# Mutating a minibinder against an ABC-type transport auxiliary lipoprotein

The target is an ABC-type transport auxiliary lipoprotein component domain-containing protein from unclassified Candidatus Omnitrophota.

Target sequence: MKKNLFFITLSLIVLSGCGYTTRSAVSSSGSSIYVENFVNKIDIAKETSDEAVYYAYRPGMESDITRQIINRFIYDGNYLVTDAKNAHFLLKGQLVEFKREPLRYDANDNVIEYRLSLVTNIELDDNRQGSVVWQESNFAGESTYRTTDQYAKPENTAIKEAVDDLARRIVERTVENW

Starting binder: MEYTKEEIREEFEKFLQQKQKKAVPDLTYEEILEEISGLPEDAFEFVFEQFLKSHPEFLESYQNQ

Backbone model:
């Protein structure tokens, strides 16, 4: 009885997504892109001690941004999205600011509507030429939400919308003729 | 007619292959599927939602399960 048979069976369940051997062929045959995990550059200790601002920014928000960009590229279809760093293009980004700004107040000066903004610095590299294709500073995605009435939505929903808006805009920028 | 979740997933895989073919015309559909299968499963969540929206017969069956 071989432990290797059990391990092989378990590996087929767990490792079935491993793209070990075909990625160099993809990089040579067409338009592929690797989306690098976004890096958090928001310095919570330097900004405000306001717990509302800290609560709005959540650890892992940069991973959510990365994931939605990948989803949007797959839907767009102009690039084969791969997890190989040897892809033709490499998209990099930094999350540099998360803002929640009052938009509207009621008669008692309570905020009834907010704008959320996710601000990034992004860069597209051409790995075949070893060069930067473009950079954008302060590239933002946005959403709004109301806090009261029949149109209110949870802040978490508005954050997801801002992430999606940012991802959509990044994909649009990347597929633009440059 | 009802579709199983497995049948809907098979059609979704065809949809993905066709979407990606434009970017890499020299790859076979099998090679394309192999490359995108290396991505984590949650990388397809939005795309699957859009697929169901564009195929109401699948959406209806999927929601009834």
């Amino acid at each position: 009885m071989k432990k290797n048979l059990f391990f092989i069976t378990l590996s087929l369940i767990v490792l079935s997504g491993c793209g070990y051997t075909t990625r160099s062929a993809v990089s040579s045959s067409g338009s592929s892109i690797y989306v690098e995990n976004f890096v958090n550059k928001i310095d919570i200790a330097k900004e405000t001690s306001d717990e509302a601002v800290y609560y709005a920014y959540r650890p892992g928000m940069e991973s959510d941004i990365t994931r939605q960009i990948i989803n949007r590229f797959i839907y767009d279809g102009n690039y084969l999205v791969t997890d190989a760093k040897n892809a033709h293009f490499l998209l990099k980004g930094q999350l540099v600011e998360f803002k929640r700004e009052p938009l509207r107040y009621d008669a008692n000066d309570n905020v009834i509507e907010y704008r959320l903004s996710l601000v990034t610095n992004i860069e597209l590299d051409d790995n075949r030429q070893g060069s930067v294709v473009w950079q954008e500073s302060n590239f933002a995605g946005e959403s709004t939400y109301r806090t009261t009435d029949q149109y209110a939505k949870p802040e978490n929903t508005a954050i997801k919308e801002a992430v999606d808006d940012l991802a959509r805009r990044i994909v649009e920028r990347t597929v633009e003729n440059w | 007619m009802e579709y199983t979740k497995e049948e809907i997933r098979e059609e979704f895989e065809k949809f993905l292959q066709q979407k990606q073919k434009k970017a890499v015309p020299d790859l076979t559909y099998e090679e394309i599927l192999e490359e995108i299968s290396g991505l984590p499963e949650d990388a397809f969540e939005f795309v699957f939602e859009q697929f169901l929206k564009s195929h109401p017969e699948f959406l209806e069956s999927y929601q009834n399960q």

All structures and binding changes here are computed predictions, not measurements.

## L16M+A43G+F44Y+Q50R

What happens when binder L16 and F44, beside target I74, change along with A43, hydrogen-bonded to target N71, and Q50, against target Y75?

Result: The variant ranks far worse than the baseline, the best design so far. It has no reliable pose, and no single mutation can be blamed.

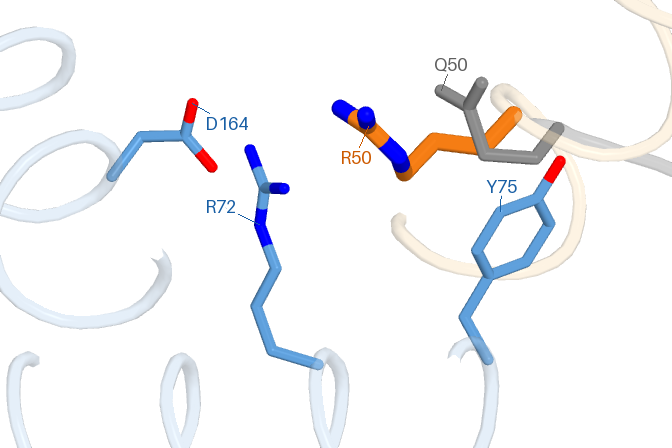
Q50R with target R72, Y75 and D164; close-ups show old side chains in gray, new ones in orange and target residues in blue. Dashes in these pictures mark polar contacts in a single prediction; a bond that most other predictions lack is treated as absent in the text.

## D26L+L27Y+L39N+F46Y

Binder D26 and L27 only graze the target, while L39 covers target V81, T82 and D83, and F46 meets target N71, R72 and Y75. How does replacing them go?

Result: Predicted binding is much worse, and the pose is uncertain. Adding polarity at hydrophobic contacts 39 and 46 may contribute.

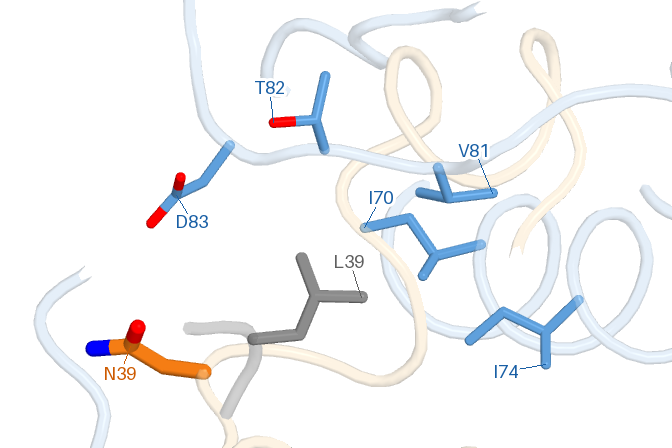
L39N with target I70, I74, V81, T82 and D83.

## V24A+E35S

Binder V24 touches target L80, and E35 touches target R23, V26 and L80. What do smaller side chains do?

Result: They rank worse. Both still reach target L80, and S35 meets target T82, but the binder shifts and its Q20 loses a hydrogen bond to target I74.

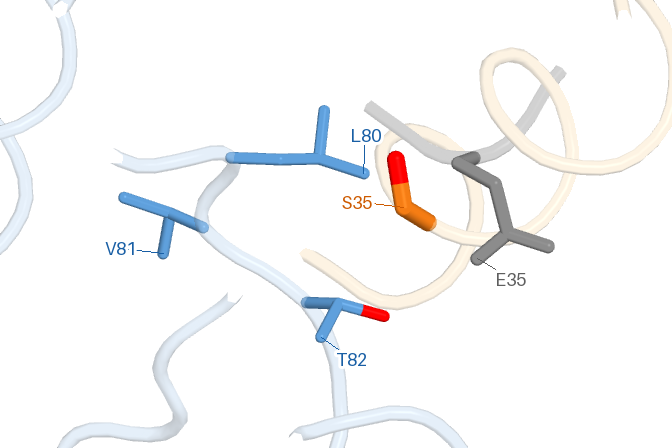
E35S with target L80, V81 and T82.

## E45K

Binder E45 hydrogen-bonds through its backbone to target N71. Does its charge matter?

Result: The ranking is essentially unchanged, and the baseline stays. The bond survives a shift in pose, plausibly because it needs no particular side chain.

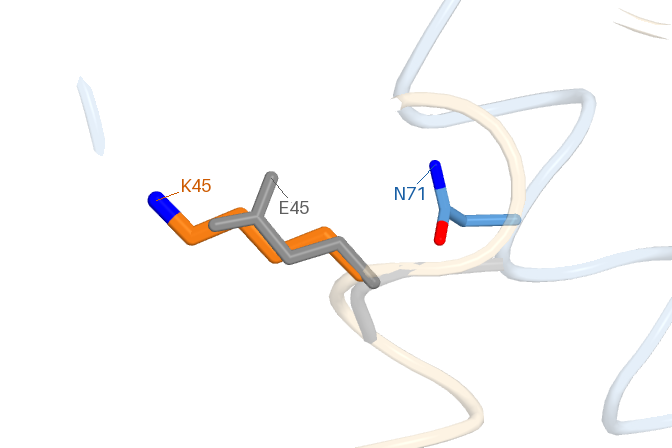
E45K with target N71.

## V47K

Binder V47, in helix 3, nestles against target N71, I74 and Y75. How does lysine fare there?

Result: It is predicted to bind far worse, with no dependable placement. Burying a long, charged side chain in this largely hydrophobic patch is probably costly.

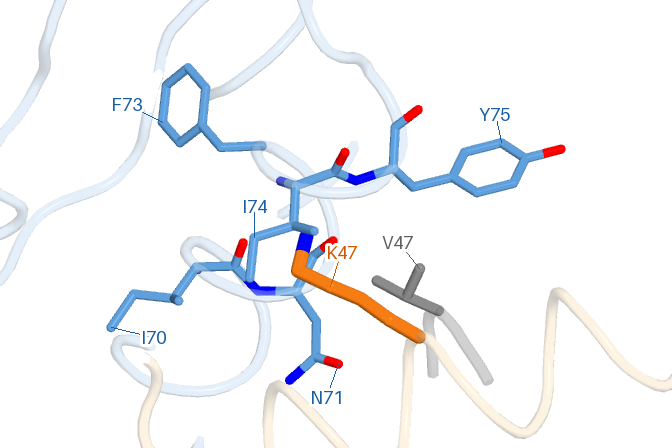
V47K with target I70, N71, F73, I74 and Y75.

## E35A+Q50V

What if binder E35, against target R23, V26 and L80, and Q50, against target Y75, both become nonpolar?

Result: The pair ranks worse. V50 keeps its contact, while A35 trades the old ones for a backbone hydrogen bond to target T82. Binder L39 slips off target D83, suggesting looser seating.

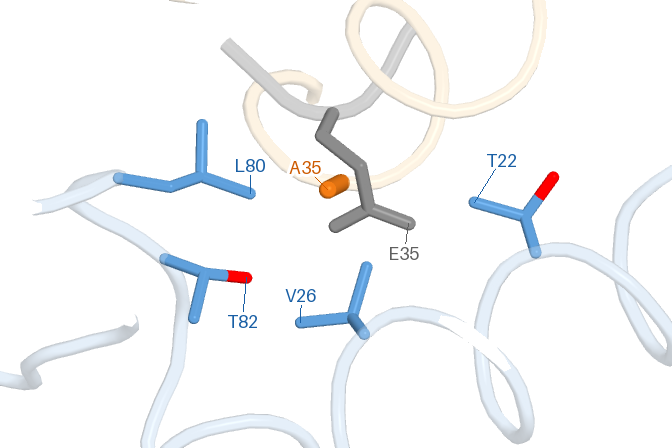
E35A with target T22, V26, L80 and T82.

## Q20R

Binder Q20, in helix 1, hydrogen-bonds to the backbone of target I74 and V81 and touches target L80. Can arginine substitute?

Result: Predicted binding is worse, and the pose becomes doubtful. Glutamine's amide both donates and accepts hydrogen bonds, which the bulkier, donor-only arginine side chain probably cannot imitate.

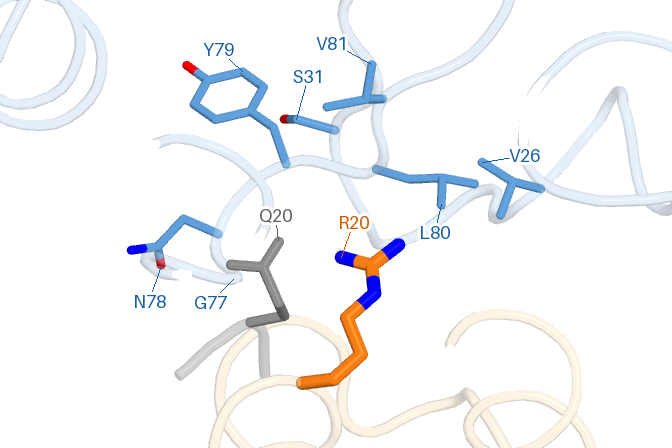
Q20R with target V26, S31, G77, N78, Y79, L80 and V81.

## F46R+V47I

Binder F46 and V47 together cover target N71, R72, I74 and Y75. What follows from making one charged and the other larger?

Result: The variant ranks far worse and finds no trustworthy pose. Repulsion from target R72 or crowding at binder position 47 could be responsible.

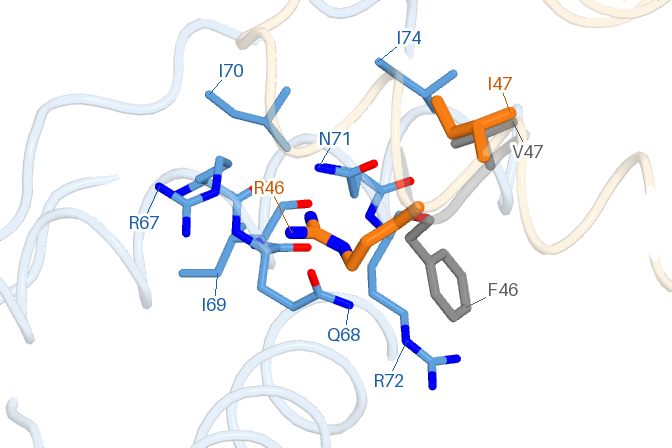
F46R+V47I with target R67, Q68, I69, I70, N71, R72 and I74.

## A23Q+F46L

Binder A23 pairs backbones with target S31 and touches target Y79 and L80, while F46 spans target N71, R72 and Y75. How do glutamine and leucine compare?

Result: They are predicted to bind worse. Q23 moves toward target G77 and N78, L46 retains only target N71, and binder Q20 loses its bond to target V81. These losses may outweigh the new contacts.

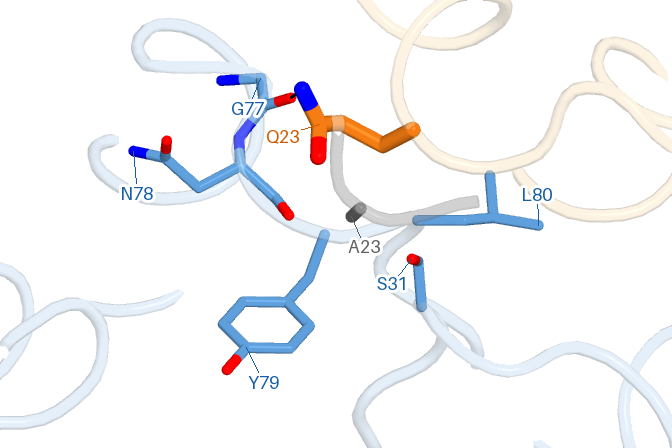
A23Q with target S31, G77, N78, Y79 and L80.

## I36L

Binder I36, in helix 2, only brushes target L80 and V81. Does moving its branch point matter?

Result: The variant ranks far better and becomes the baseline. L36 settles against target L80. Leucine's shape and greater helix preference may both help, though the contact change is modest for such a gain.

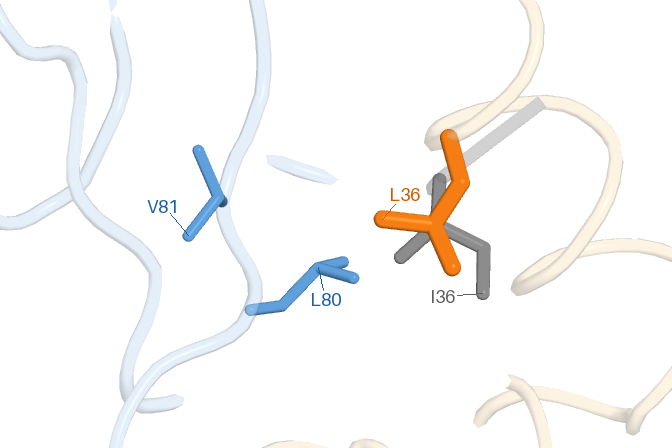
I36L with target L80 and V81.

## V24A+F44K

Binder V24 rests on target L80, and F44 on target I74. What do alanine and lysine bring?

Result: Predicted binding is far worse. A24 keeps its contact, but K44 has no stable partner. The binder shifts and its Q20 loses the bonds to target I74 and V81, a likely cost.

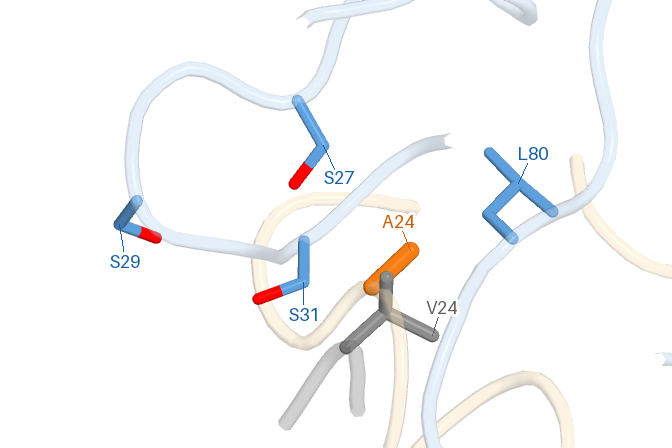
V24A with target S27, S29, S31 and L80.

## E35A

Binder E35 now touches target V26 and L80 and hydrogen-bonds to target T82, near the similarly charged target D83. What does alanine alone do?

Result: It ranks worse. A35 keeps only target L80, and binder L39 loses target D83. Glutamate's reach and hydrogen bond apparently outweigh any repulsion.

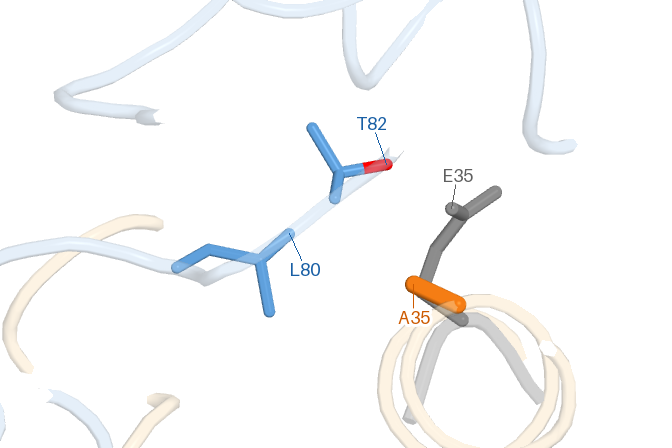
E35A with target L80 and T82.

## D26N+E34D+E35S+V47L

Binder D26 skims target S29, E34 has no lasting contact, E35 meets target V26, L80 and T82, and V47 meets target N71, I74 and Y75. How do these substitutions combine?

Result: The variant is predicted to bind far worse. S35 keeps the target T82 bond, but L47 loses target Y75. Binder K19, Q20 and A23 lose hydrogen bonds to the target backbone, so helix 1 may be seated less well.

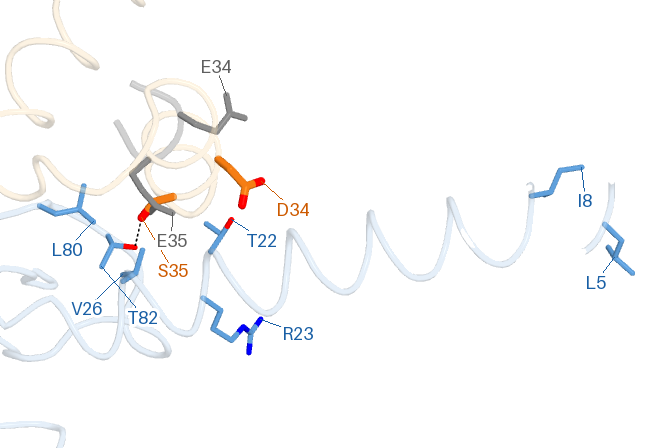
E35S+E34D with target L5, I8, T22, R23, V26, L80 and T82.

## E13K+E34K+Q50N+S54E

Binder Q50 leans on target Y75, while E13, E34 and S54 have no consistent partners. What comes of changing all four?

Result: The variant ranks better and is the new baseline. N50 hydrogen-bonds to target N71 and E54 to target Y75, while neither new lysine engages. As the pose shifts, binder Q20 gains a bond to target Y79 and K22 meets target N78. The new bonds may help, but no mutation is isolated.

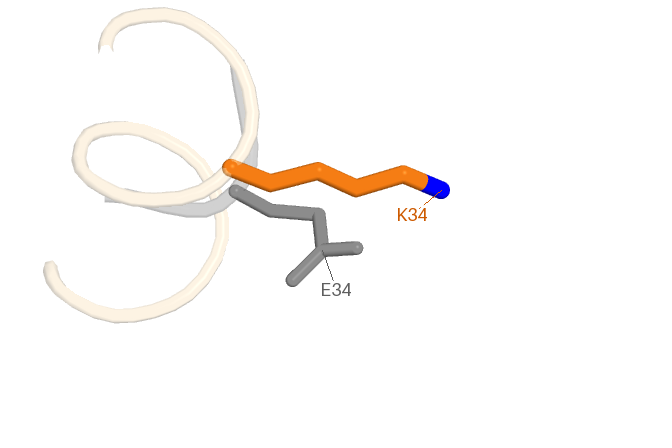
E34K, with no target residue close enough to draw.

## K22L

Binder K22, in helix 1, lies against target N78. How does a hydrophobic replacement do?

Result: It ranks far worse. L22 merely grazes target L80, and binder A23 loses target N78 and Y79 as the pose moves. Lysine likely suits this polar loop better.

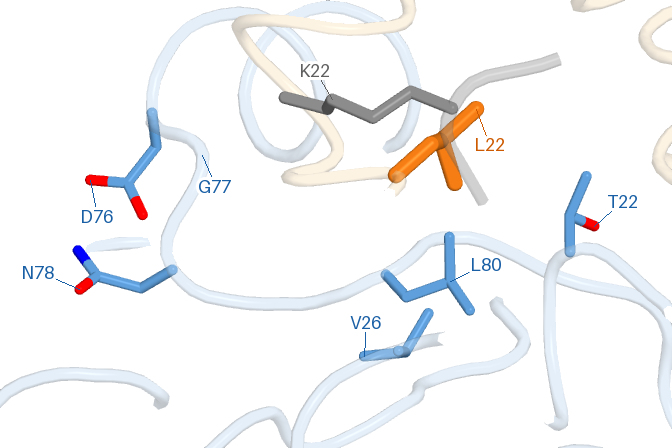
K22L with target T22, V26, D76, G77, N78 and L80.

## G38K+F44K

Binder G38 just skirts target D83, and F44 no longer holds a steady contact. What do lysines do here?

Result: They are predicted to bind better and join the baseline. Contacts hardly change and do not explain the gain. K38 might stabilize helix 2 or attract target D83. F44K evidently can be tolerated in this setting.

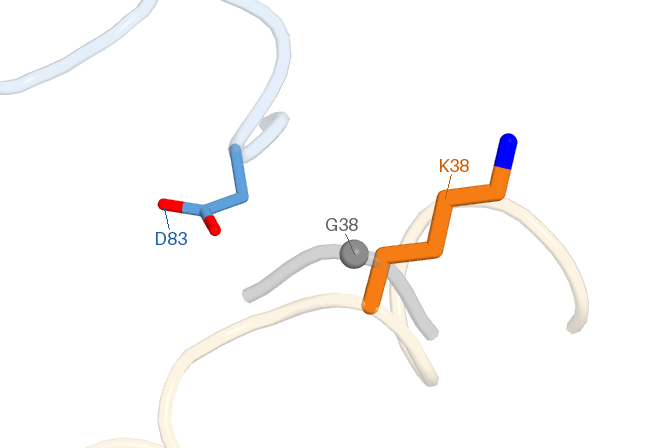
G38K with target D83.

## V24L+E35A+K38R+E54D

Binder V24 and E35 touch target L80, E35 also bonds to target T82, K38 borders target D83, and E54 rests on target Y75. What if all four change?

Result: The variant ranks far worse. L24 adds target G30, R38 reaches target D83 and D54 hydrogen-bonds to target Y75, but A35 loses the target T82 bond. E35A, unfavorable alone, probably contributes.

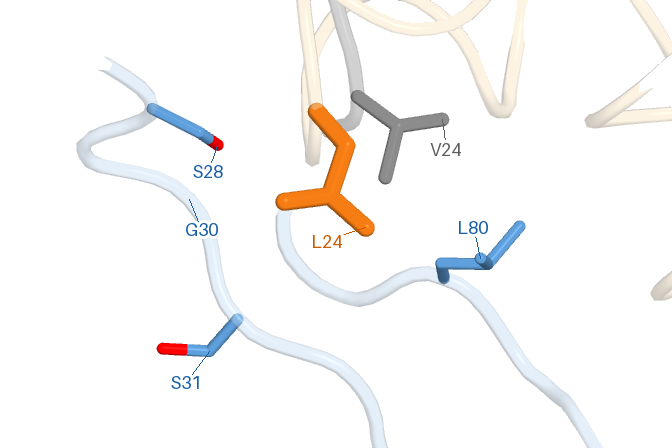
V24L with target S28, G30, S31 and L80.

## What this target wants

The best design carries E13K+E34K+I36L+G38K+F44K+Q50N+S54E. It ranks far better than the start, and its interface is predicted with confidence.

Final binder: MEYTKEEIREEFKKFLQQKQKKAVPDLTYEEILKELSKLPEDAKEFVFENFLKEHPEFLESYQNQ

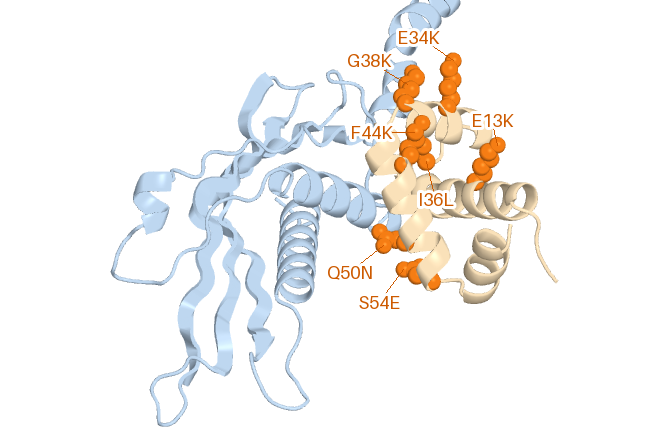
The final complex, with the target pale blue, the binder pale orange and changed side chains as orange spheres.

Along the target's loops, the predictions favor binder Q20, whose amide bonds to the backbone of target I74, Y79 and V81, with K22 beside target N78 and a small A23 pairing with target S31. They also favor binder V24 on target L80, E35 bonding to target T82, and hydrophobic L39 over target V81 to D83. Leucine is preferred to isoleucine at binder position 36, although it is not among the final pose's main contacts.

Along the target's helix, the favored design pairs binder D42 with target R67 in a salt bridge, lays aromatic F46 and compact V47 around target N71, and places polar N50 and E54 against target N71 and Y75. Only V47 among these was varied alone.

The predictions argue against lysine at binder position 47, arginine at 20, leucine at 22 and alanine at 35. Every variant replacing binder V24 or F46 also ranks worse, though always alongside other mutations.